# Substitutions in an antibody Fv designed against a colubrid epididymal secretory protein

The starting design is a 230-residue antibody Fv set against the strands and loops of epididymal secretory protein 4-like isoform X1, from Colubrinae. All structures and changes in binding described here come from computation rather than measurement.

Target: MKLLLGSLLLAGVCWLGAAMDFTTMSNFKSKKMSGEWHPVANIVIEKQFPQYTLKAMPKGGLSYSYRYLANGKCKTRRFRFAEQGQAGKYKITSQATTQILDTDYESYIISYIERGMDAFLTLASKEKTMSSDLETKFKEFASTAGVTGEVVPLISTETC

Starting design: VH: EVQLLESGGGLVQPGGSLRLSCAASGFTFGESYSSWVRQAPGKGLELVSDIGDSFLGDATYYSDSVKDRFTISRDDSKNTLYLQMNSLRAEDTAVYYCTVIIEPPKEYWGQGTLVTVSS VL: DIQLTQSPSSLSASVGDRVTITCRASQSLLGILILGWHWYQQKPGKAPKLLIYRASKLASGVPSRFSGSGSGTDFTLTISSLQPEDFATYYCQHSGGSPSTFGGGTKVEIK

Predicted starting complex, target first:
């Protein structure tokens, strides 16, 4: 475990037994995260995720919501991303946390999600499809973080 | 106390259908990660299907062996997980477990329900 | 899919022995994917019970003689001093890919 501190700190990852400890973004500004976002890739989980809306909350944190069809009616689910004492790190539910690892606030978000037994990286974009530039950026980020594996394009869910 | 109770197993002929139910108490399925895992007699564990929590849109998965024949669903008003099994085959014979992850390491398994597919 | 090959398929050991069970993934699992490793214990006629989650964490009530470790493609469950109640079949699982998959199992018998 100690050998991880000497040579890979610039990669933004420390291996501490059963936990990931990613470096927090410098000067992360949650107020700039508002907008619609499209999950476009994971490493390596092949699961469908809805497009979603983020809204900056006046007192901090983020509101996350998405729309879905239930029995022919369009409904909204909403979650609060509650701050965890570090900018960009949020608790969402009793079993789900997320950390925003990299974003330009305008075109992409790279996030780490722990949910139930799962832990994975995900890429969201302002566009419905993943550009080749974003795919390259996501692969390079994952490689620097010590994650090897296929980038799995996400299948868009229906919108209301 | 969290409890899971599977039901709906039994003897069925090839090509038939069954619906398995998993009734829950002590937690709400809508905020959990839930699965059906099966074990054929004398064999190992196989993930059949899962359904994610509502945070990521209730994403579902099916193993290749059951894809297009089985459907996982959740009824939050009844706090019940379902597995609809159609076009059953002899190789679907197994004990079917309902599993749920509320918050690691809080993972719970039901007692299992036996499905036998035989002519 | 990530395929898991578990070895040995069975073993015999005496009470007090150190027991090692290995699970090998079909691809290298590095970084955050290490957190997808889990181990289960199953006794005859019972549902499986979680032993180790997220590579090395003990589930509630699991004795410290159990441990998990590994790198790359290989992941190992160790029982440092086998006890009579440890007779069971052990399964590895990896949940980081899609689908989540189980190893074939290792039956542990006492001599």
């Amino acid at each position: 475990m100690k050998l991880l501190l000497g040579s890979l700190l610039l990669a933004g990852v420390c291996w501490l037994g059963a936990a990931m400890d990613f470096t927090t973004m410098s000067n992360f500004k949650s107020k700039k995260m508002s907008g619609e976002w499209h999950p476009v890739a994971n490493i390596v989980i092949e699961k469908q995720f809805p497009q979603y809306t983020l809204k900056a909350m006046p007192k901090g944190g983020l509101s996350y919501s998405y729309r879905y069809l239930a029995n022919g009616k369009c409904k909204t689910r909403r979650f609060r991303f509650a701050e965890q004492g570090q900018a960009g790190k949020y608790k969402i539910t009793s079993q789900a946390t997320t950390q925003i690892l990299d974003t330009d606030y305008e075109s992409y978000i790279i996030s780490y999600i722990e949910r139930g037994m799962d832990a994975f990286l995900t890429l969201a974009s302002k566009e419905k499809t993943m550009s080749s530039d974003l795919e390259t950026k996501f692969k390079e980020f994952a490689s620097t973080a010590g994650v090897t594996g296929e980038v799995v394009p996400l299948i868009s869910t229906e919108t209301c | 106390e969290v409890q899971l109770l599977e039901s709906g197993g039994g003897l069925v002929q090839p090509g038939g259908s069954l619906r398995l139910s998993c009734a829950a108490s002590g937690f709400t399925f809508g905020e959990s990660y839930s699965s059906w895992v099966r074990q054929a007699p004398g064999k190992g564990l196989e993930l059949v299907s899962d359904i994610g929590d509502s945070f990521l849109g209730d994403a579902t998965y099916y193993s290749d062996s059951v894809k297009d024949r089985f459907t996982i669903s959740r009824d939050d008003s009844k706090n019940t997980l379902y597995l609809q099994m159609n076009s059953l085959r002899a190789e679907d014979t197994a004990v079917y477990y309902c599993t749920v992850i509320i918050e690691p390491p809080k993972e719970y398994w039901g007692q299992g329900t036996l499905v036998t597919v035989s002519s | 899919d990530i395929q898991l090959t578990q070895s040995p398929s069975s073993l015999s050991a005496s009470v007090g022995d150190r027991v090692t069970i290995t699970c090998r993934a079909s691809q290298s699992l590095l970084g955050i994917l290490i957190l997808g490793w889990h181990w289960y214990q199953q006794k005859p006629g019972k549902a499986p019970k979680l032993l180790i989650y997220r590579a090395s964490k003990l589930a509630s009530g699991v004795p410290s003689r159990f441990s998990g470790s590994g790198s790359g493609t290989d992941f190992t469950l160790t029982i440092s001093s086998l006890q009579p109640e440890d007779f069971a079949t052990y399964y590895c699982q990896h949940s980081g890919g899609s689908p989540s998959t189980f190893g074939g199992g290792t039956k542990v018998e006492i001599k």

The prefixes H: and L: mark the binder's heavy and light chains, and unprefixed residues belong to the target. Numbering is sequential along each chain and follows no antibody scheme.

In CDR-H2, H:Phe55 lies against Tyr64, Phe79, Phe81, Ile92 and Ala96. In CDR-L1, L:Ile32 occupies a second hydrophobic patch that includes Met20, Phe22, Tyr112 and Leu121. Both chains surround Met117, and salt bridges join H:Asp50 to Lys47, H:Asp58 to Arg77 and L:Arg54 to Glu114. Each mutant is made from, and compared with, the parent sequence, meaning the best design so far.

## 1. H:Y33L

H:Y33L leaves predicted binding about level with the parent sequence. In CDR-H1, H:Tyr33 hydrogen-bonds to Lys47 and rests against Arg115. Leucine keeps the packing but has no hydroxyl for the bond, which suggests that this bond contributes little. The substitution is not retained.

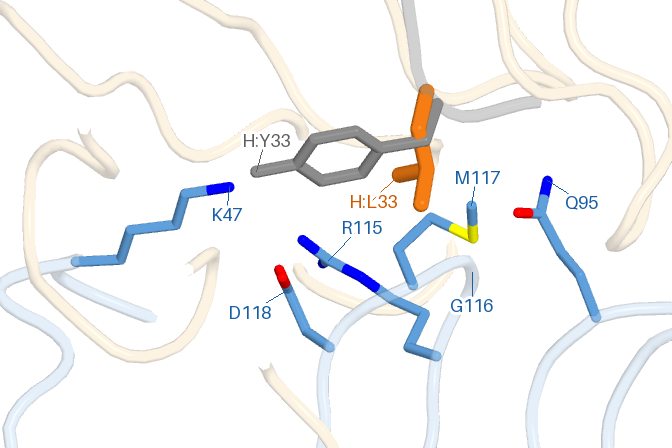
H:Y33L, with the old side chain in gray, the new one in orange and target residues, including Lys47 and Arg115, in blue. In every panel, a dashed line is a polar contact in that particular model; a bond that most other predictions lack is treated as absent in the text.

## 2. L:G96D

Carrying L:G96D, the binder is predicted to bind worse than the parent sequence. L:Gly96 in CDR-L3 only grazes Val44 and Ile45. The aspartate mutant cannot be placed reliably, so its contacts offer no explanation, although a carboxylate may be unwelcome beside these nonpolar residues and the nearby Asp118. Glycine stays.

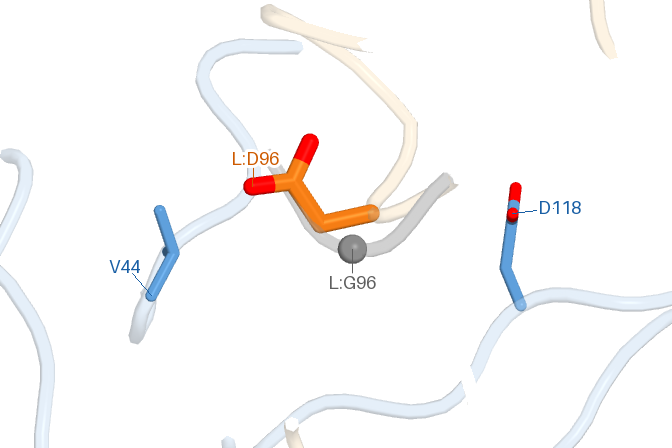
L:G96D with Val44 and Asp118.

## 3. H:G57R and L:G96S

With H:G57R and L:G96S, the modelled hold on the target is neither tighter nor looser. H:Arg57 keeps glycine's backbone hydrogen bond to Tyr66, adds packing against Pro50, Tyr66 and Tyr68, and hydrogen-bonds to Thr157. L:Ser96 replaces glancing contacts with a hydrogen bond to the Ala119 backbone. The cost of ordering and desolvating these polar groups may offset their new contacts. Neither is carried forward.

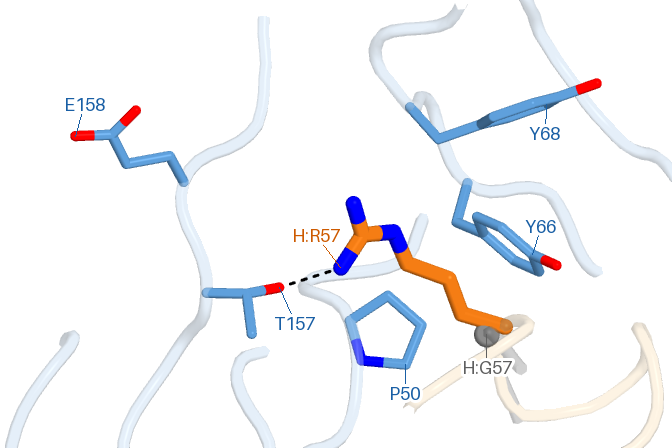
H:G57R with Pro50, Tyr66, Tyr68 and Thr157.

## 4. H:P105G

Carrying H:P105G, the Fv is expected to be a stronger binder than the parent sequence. Neither proline nor glycine makes lasting contact with the target at this CDR-H3 position. Elsewhere, H:Asp53 gains a salt bridge and a backbone hydrogen bond to Arg115, while contacts from H:Pro104 to Gly116 and L:Leu50 to Met117 lapse, as does the L:Ser98 hydrogen bond to Glu46. The effect appears indirect, perhaps because a more flexible loop lets the Fv settle differently. This mutant becomes the parent sequence.

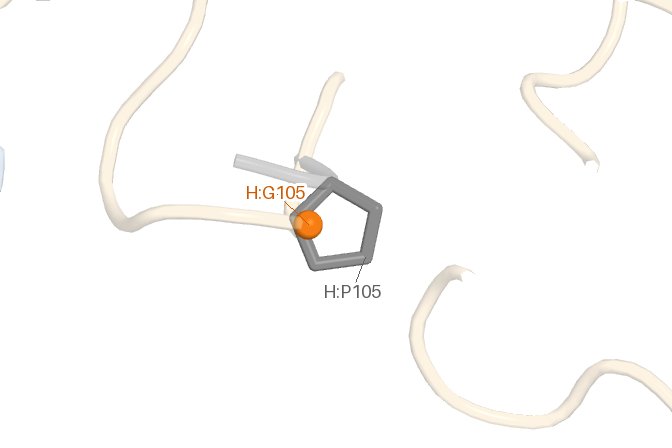
H:P105G, with no target residue near enough to be drawn.

## 5. H:S54E and L:L33N

Together, H:S54E and L:L33N seem to do nothing for predicted binding. H:Glu54 preserves serine's contacts with Tyr66 and Arg77 and adds a salt bridge to the latter. In CDR-L1, L:Asn33 trades leucine's packing against Val44 for a hydrogen bond to the Thr148 backbone. H:Asp53 loses its backbone bond to Arg115. Gains and losses may cancel, but the two effects cannot be separated here. The parent sequence is unchanged.

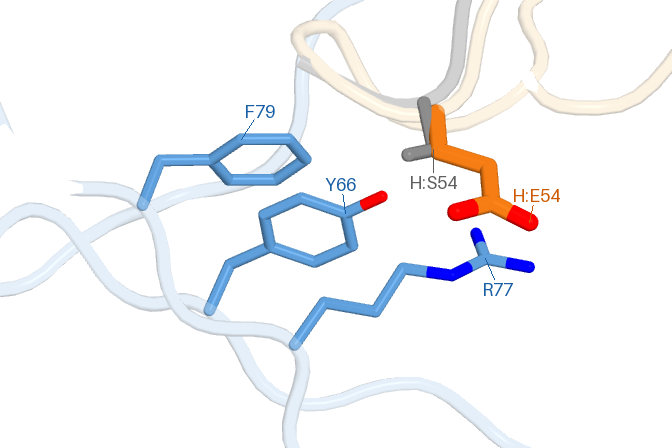
H:S54E with Tyr66, Arg77 and Phe79.

## 6. H:E31D

With H:E31D in place, the target is predicted to be engaged about as well as by the parent sequence. H:Glu31 in CDR-H1 only brushes Ser94 and Gln95, and the shorter aspartate makes similarly faint contact with these and Thr93. Exchanging one acid for another at the rim apparently matters little, and glutamate stays.

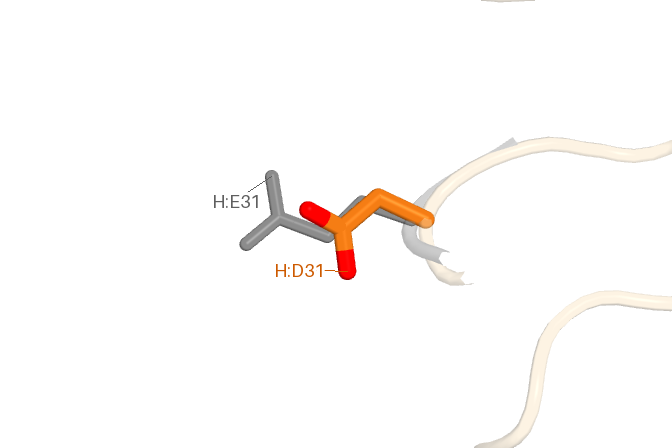
H:E31D, with no target residue within drawing distance.

## 7. H:Y33D and H:L56F

H:Y33D and H:L56F leave computed binding essentially flat. H:Asp33 gives up tyrosine's bond to Lys47 and its packing along Arg115 to Asp118, forming a salt bridge to Arg115 but approaching the like charge of Asp118. H:Phe56 extends leucine's contacts with Phe49 and Arg115 to Lys47 and Phe120. The salt bridge from H:Asp50 to Lys47 disappears, possibly offsetting part of the gain. The pair is not adopted.

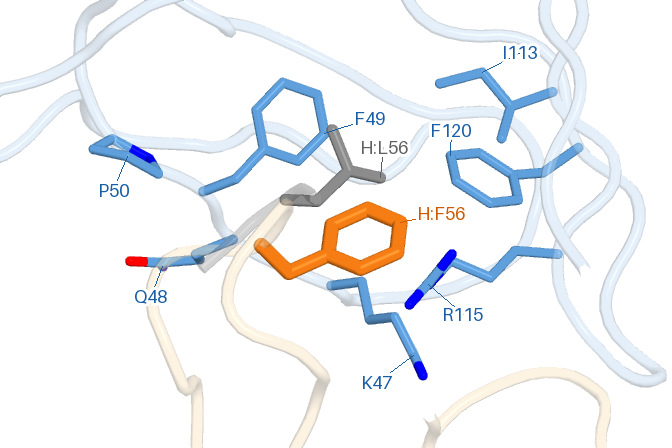
H:L56F with Lys47, Phe49, Arg115 and Phe120.

## 8. H:F55I

The H:F55I mutant is modelled to bind worse than the parent sequence. Isoleucine keeps the backbone hydrogen bond to Tyr64 and still reaches Phe79 and Ile92, but loses phenylalanine's packing against Tyr64 and Phe81. Hydrophobicity alone seems insufficient in this aromatic patch, which a broad ring probably fills better than a smaller, branched side chain. Phenylalanine is kept.

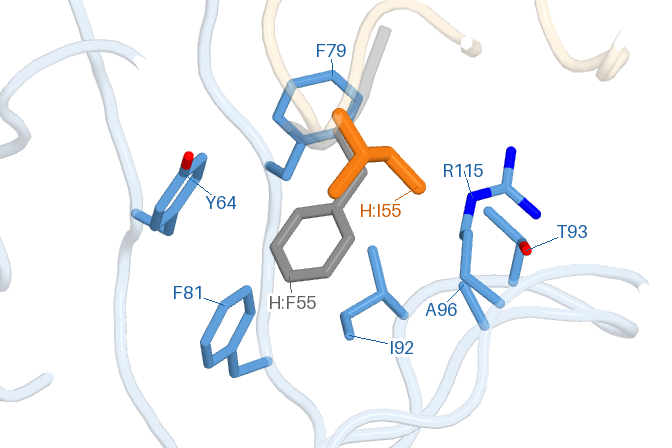
H:F55I with Tyr64, Phe79, Phe81 and Ile92.

## 9. L:L35D

L:L35D loosens the binder's predicted hold on the target. L:Leu35 in CDR-L1 sits against Met20 and Ala119, whereas aspartate only skims Met20, Tyr112 and Met117. The likely cost is lost nonpolar packing together with a charge that finds no partner, although H:Asp53 also loses its salt bridge and backbone bond to Arg115. Leucine remains.

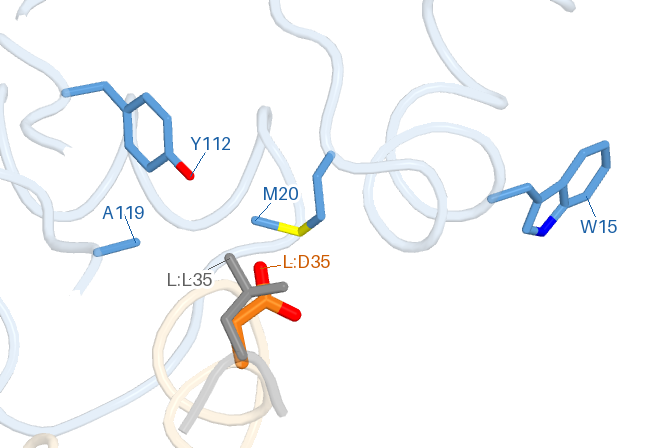
L:L35D with Trp15, Met20, Tyr112 and Ala119.

## 10. L:G96F

Carrying L:G96F, the Fv is expected to bind much like the parent sequence. Where glycine scarcely reaches Val44, phenylalanine lies against Val44 and Ala119. The site thus appears to accept bulk without rewarding it, which points to charge rather than size as the difficulty with aspartate. The substitution is not retained.

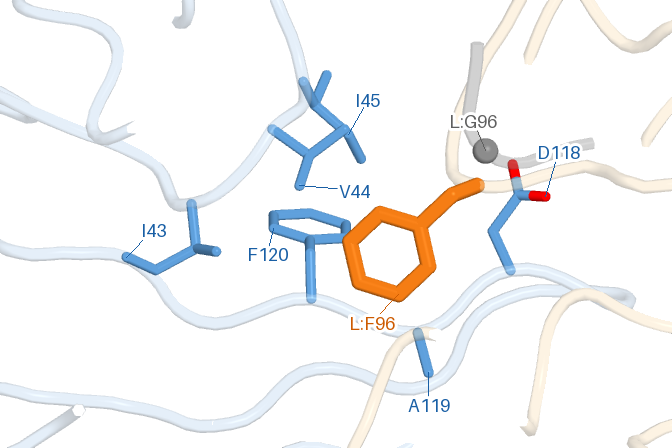
L:G96F with Val44, Asp118 and Ala119.

## 11. L:S95M

The L:S95M substitution seems to make no difference to computed binding. L:Ser95 in CDR-L3 contacts Met117 and hydrogen-bonds to its backbone, while methionine lacks that bond and meets Met117 and Asp118 only lightly. Contacts shift elsewhere, and new ones such as H:Leu56 against Phe120 may compensate. Serine stays.

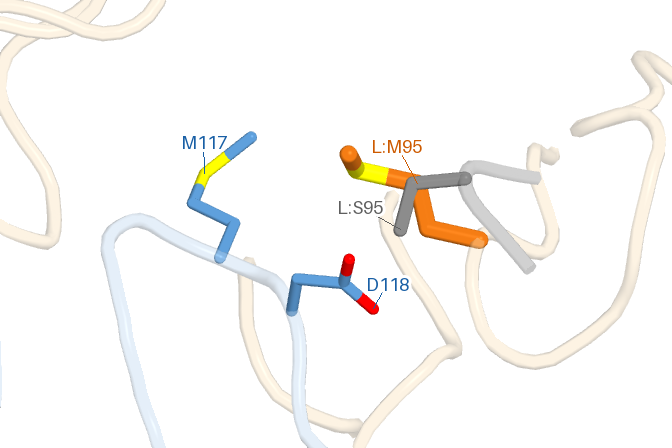
L:S95M with Met117 and Asp118.

## 12. L:L33M and L:S56T

With L:L33M and L:S56T in place, modelled engagement of the target roughly matches that of the parent sequence. L:Met33 rests against Val44 as leucine does, a conservative hydrophobic exchange. In CDR-L2, L:Thr56 loses serine's hydrogen bond to the Gly17 backbone and finds no stable replacement, suggesting that this bond is dispensable. Neither substitution is kept.

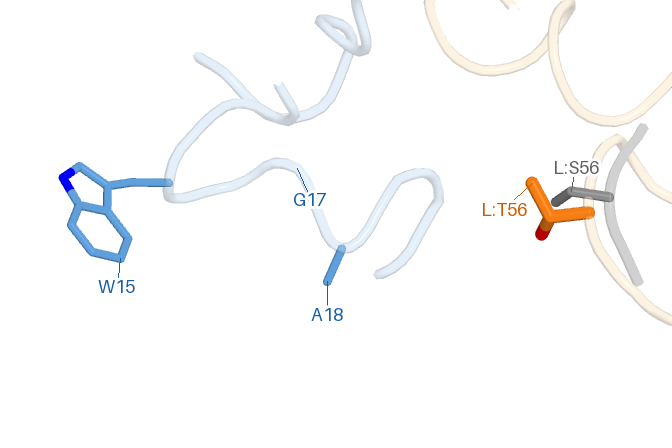
L:S56T with Trp15, Gly17 and Ala18.

## 13. H:Y33D and H:S54E

H:Y33D and H:S54E raise predicted binding above that of the parent sequence. H:Asp33 replaces tyrosine's packing and Lys47 bond with a salt bridge to Arg115 and a hydrogen bond to Gln95, though it lies near Asp118. H:Glu54 adds a salt bridge with Arg77 to the contacts serine makes. Pairing both arginines with acids plausibly outweighs backbone bonds lost elsewhere in CDR-H2. Each substitution appears earlier in a neutral pair with a different partner, so neither can be credited alone. Both enter the parent sequence.

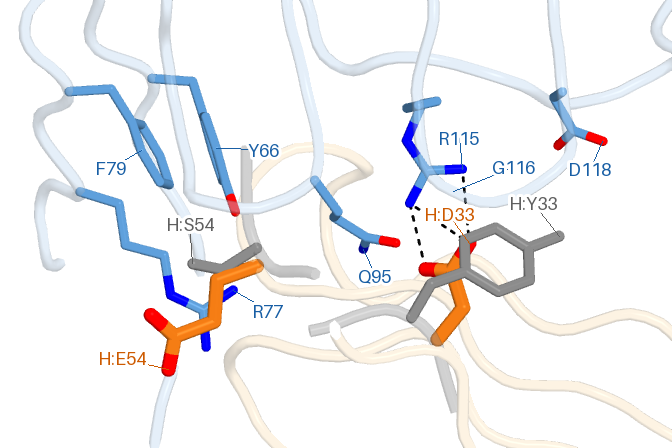
H:Y33D and H:S54E with Tyr66, Arg77, Gln95, Arg115 and Asp118.

## 14. H:E54I

Carrying H:E54I, the binder is predicted to bind worse than the parent sequence. Isoleucine retains the backbone bond to Tyr66 and the packing against Arg77, and also reaches Phe79, but it cannot form the salt bridge. Charge pairing therefore seems worth more here than extra nonpolar contact. Glutamate is kept.

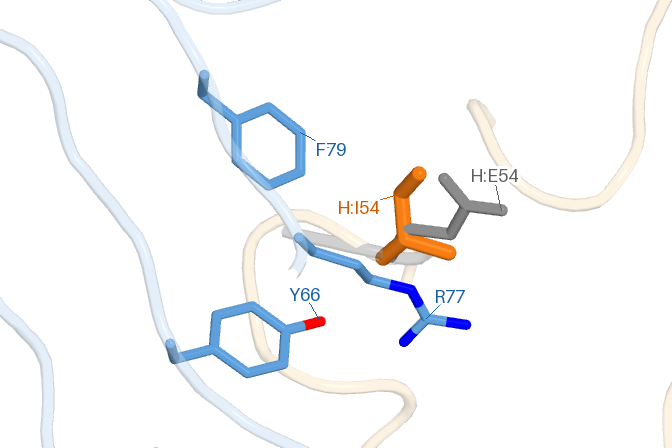
H:E54I with Tyr66, Arg77 and Phe79.

## 15. L:L33N

L:L33N tightens the modelled hold on the target. Asparagine hydrogen-bonds to the Thr148 backbone and, unlike in mutant 5, preserves leucine's packing against Val44. Nearby, L:Gln27 and L:Ser28 gain hydrogen bonds to Glu150 and Thr148, respectively. Better anchoring of CDR-L1 along this target loop may explain the gain, which appears to depend on the surrounding sequence. The substitution is retained.

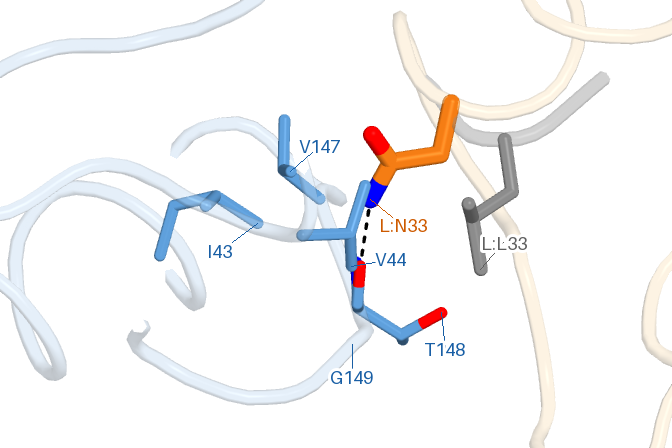
L:L33N with Val44, Val147, Thr148 and Gly149.

## Final design and target preferences

The best design overall combines H:Y33D, H:S54E, H:P105G and L:L33N. It is predicted to bind far better than the starting design, and its interface is modelled with confidence.

Final design: VH: EVQLLESGGGLVQPGGSLRLSCAASGFTFGESDSSWVRQAPGKGLELVSDIGDEFLGDATYYSDSVKDRFTISRDDSKNTLYLQMNSLRAEDTAVYYCTVIIEPGKEYWGQGTLVTVSS VL: DIQLTQSPSSLSASVGDRVTITCRASQSLLGINILGWHWYQQKPGKAPKLLIYRASKLASGVPSRFSGSGSGTDFTLTISSLQPEDFATYYCQHSGGSPSTFGGGTKVEIK

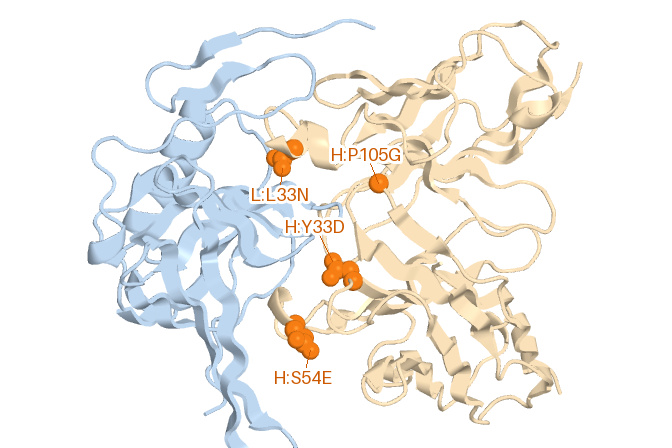
The final complex, with the target in pale blue, the binder in pale orange and side chains that differ from the start as orange spheres.

The predictions favor hydrophobic anchors on both chains: an aromatic ring at H:55 for the patch around Tyr64 and Phe81, and a nonpolar side chain at L:35 against Met20 and Ala119. L:Ile32 and the residues surrounding Met117 also pack extensively, although their contribution is largely untested.

Around these anchors, the predictions favor acids at H:33 and H:54 together, facing Arg115 and Arg77, and glycine over proline at H:105. In that background, asparagine at L:33 is preferred, reaching the Thr148 backbone while still touching Val44.

They disfavor aspartate at L:35 or L:96, and isoleucine in place of the ring at H:55 or the acid at H:54. Larger side chains at H:56, H:57 and L:96 add contacts without a predicted gain in the mutants examined, so added contact alone is a poor guide to improvement against this target.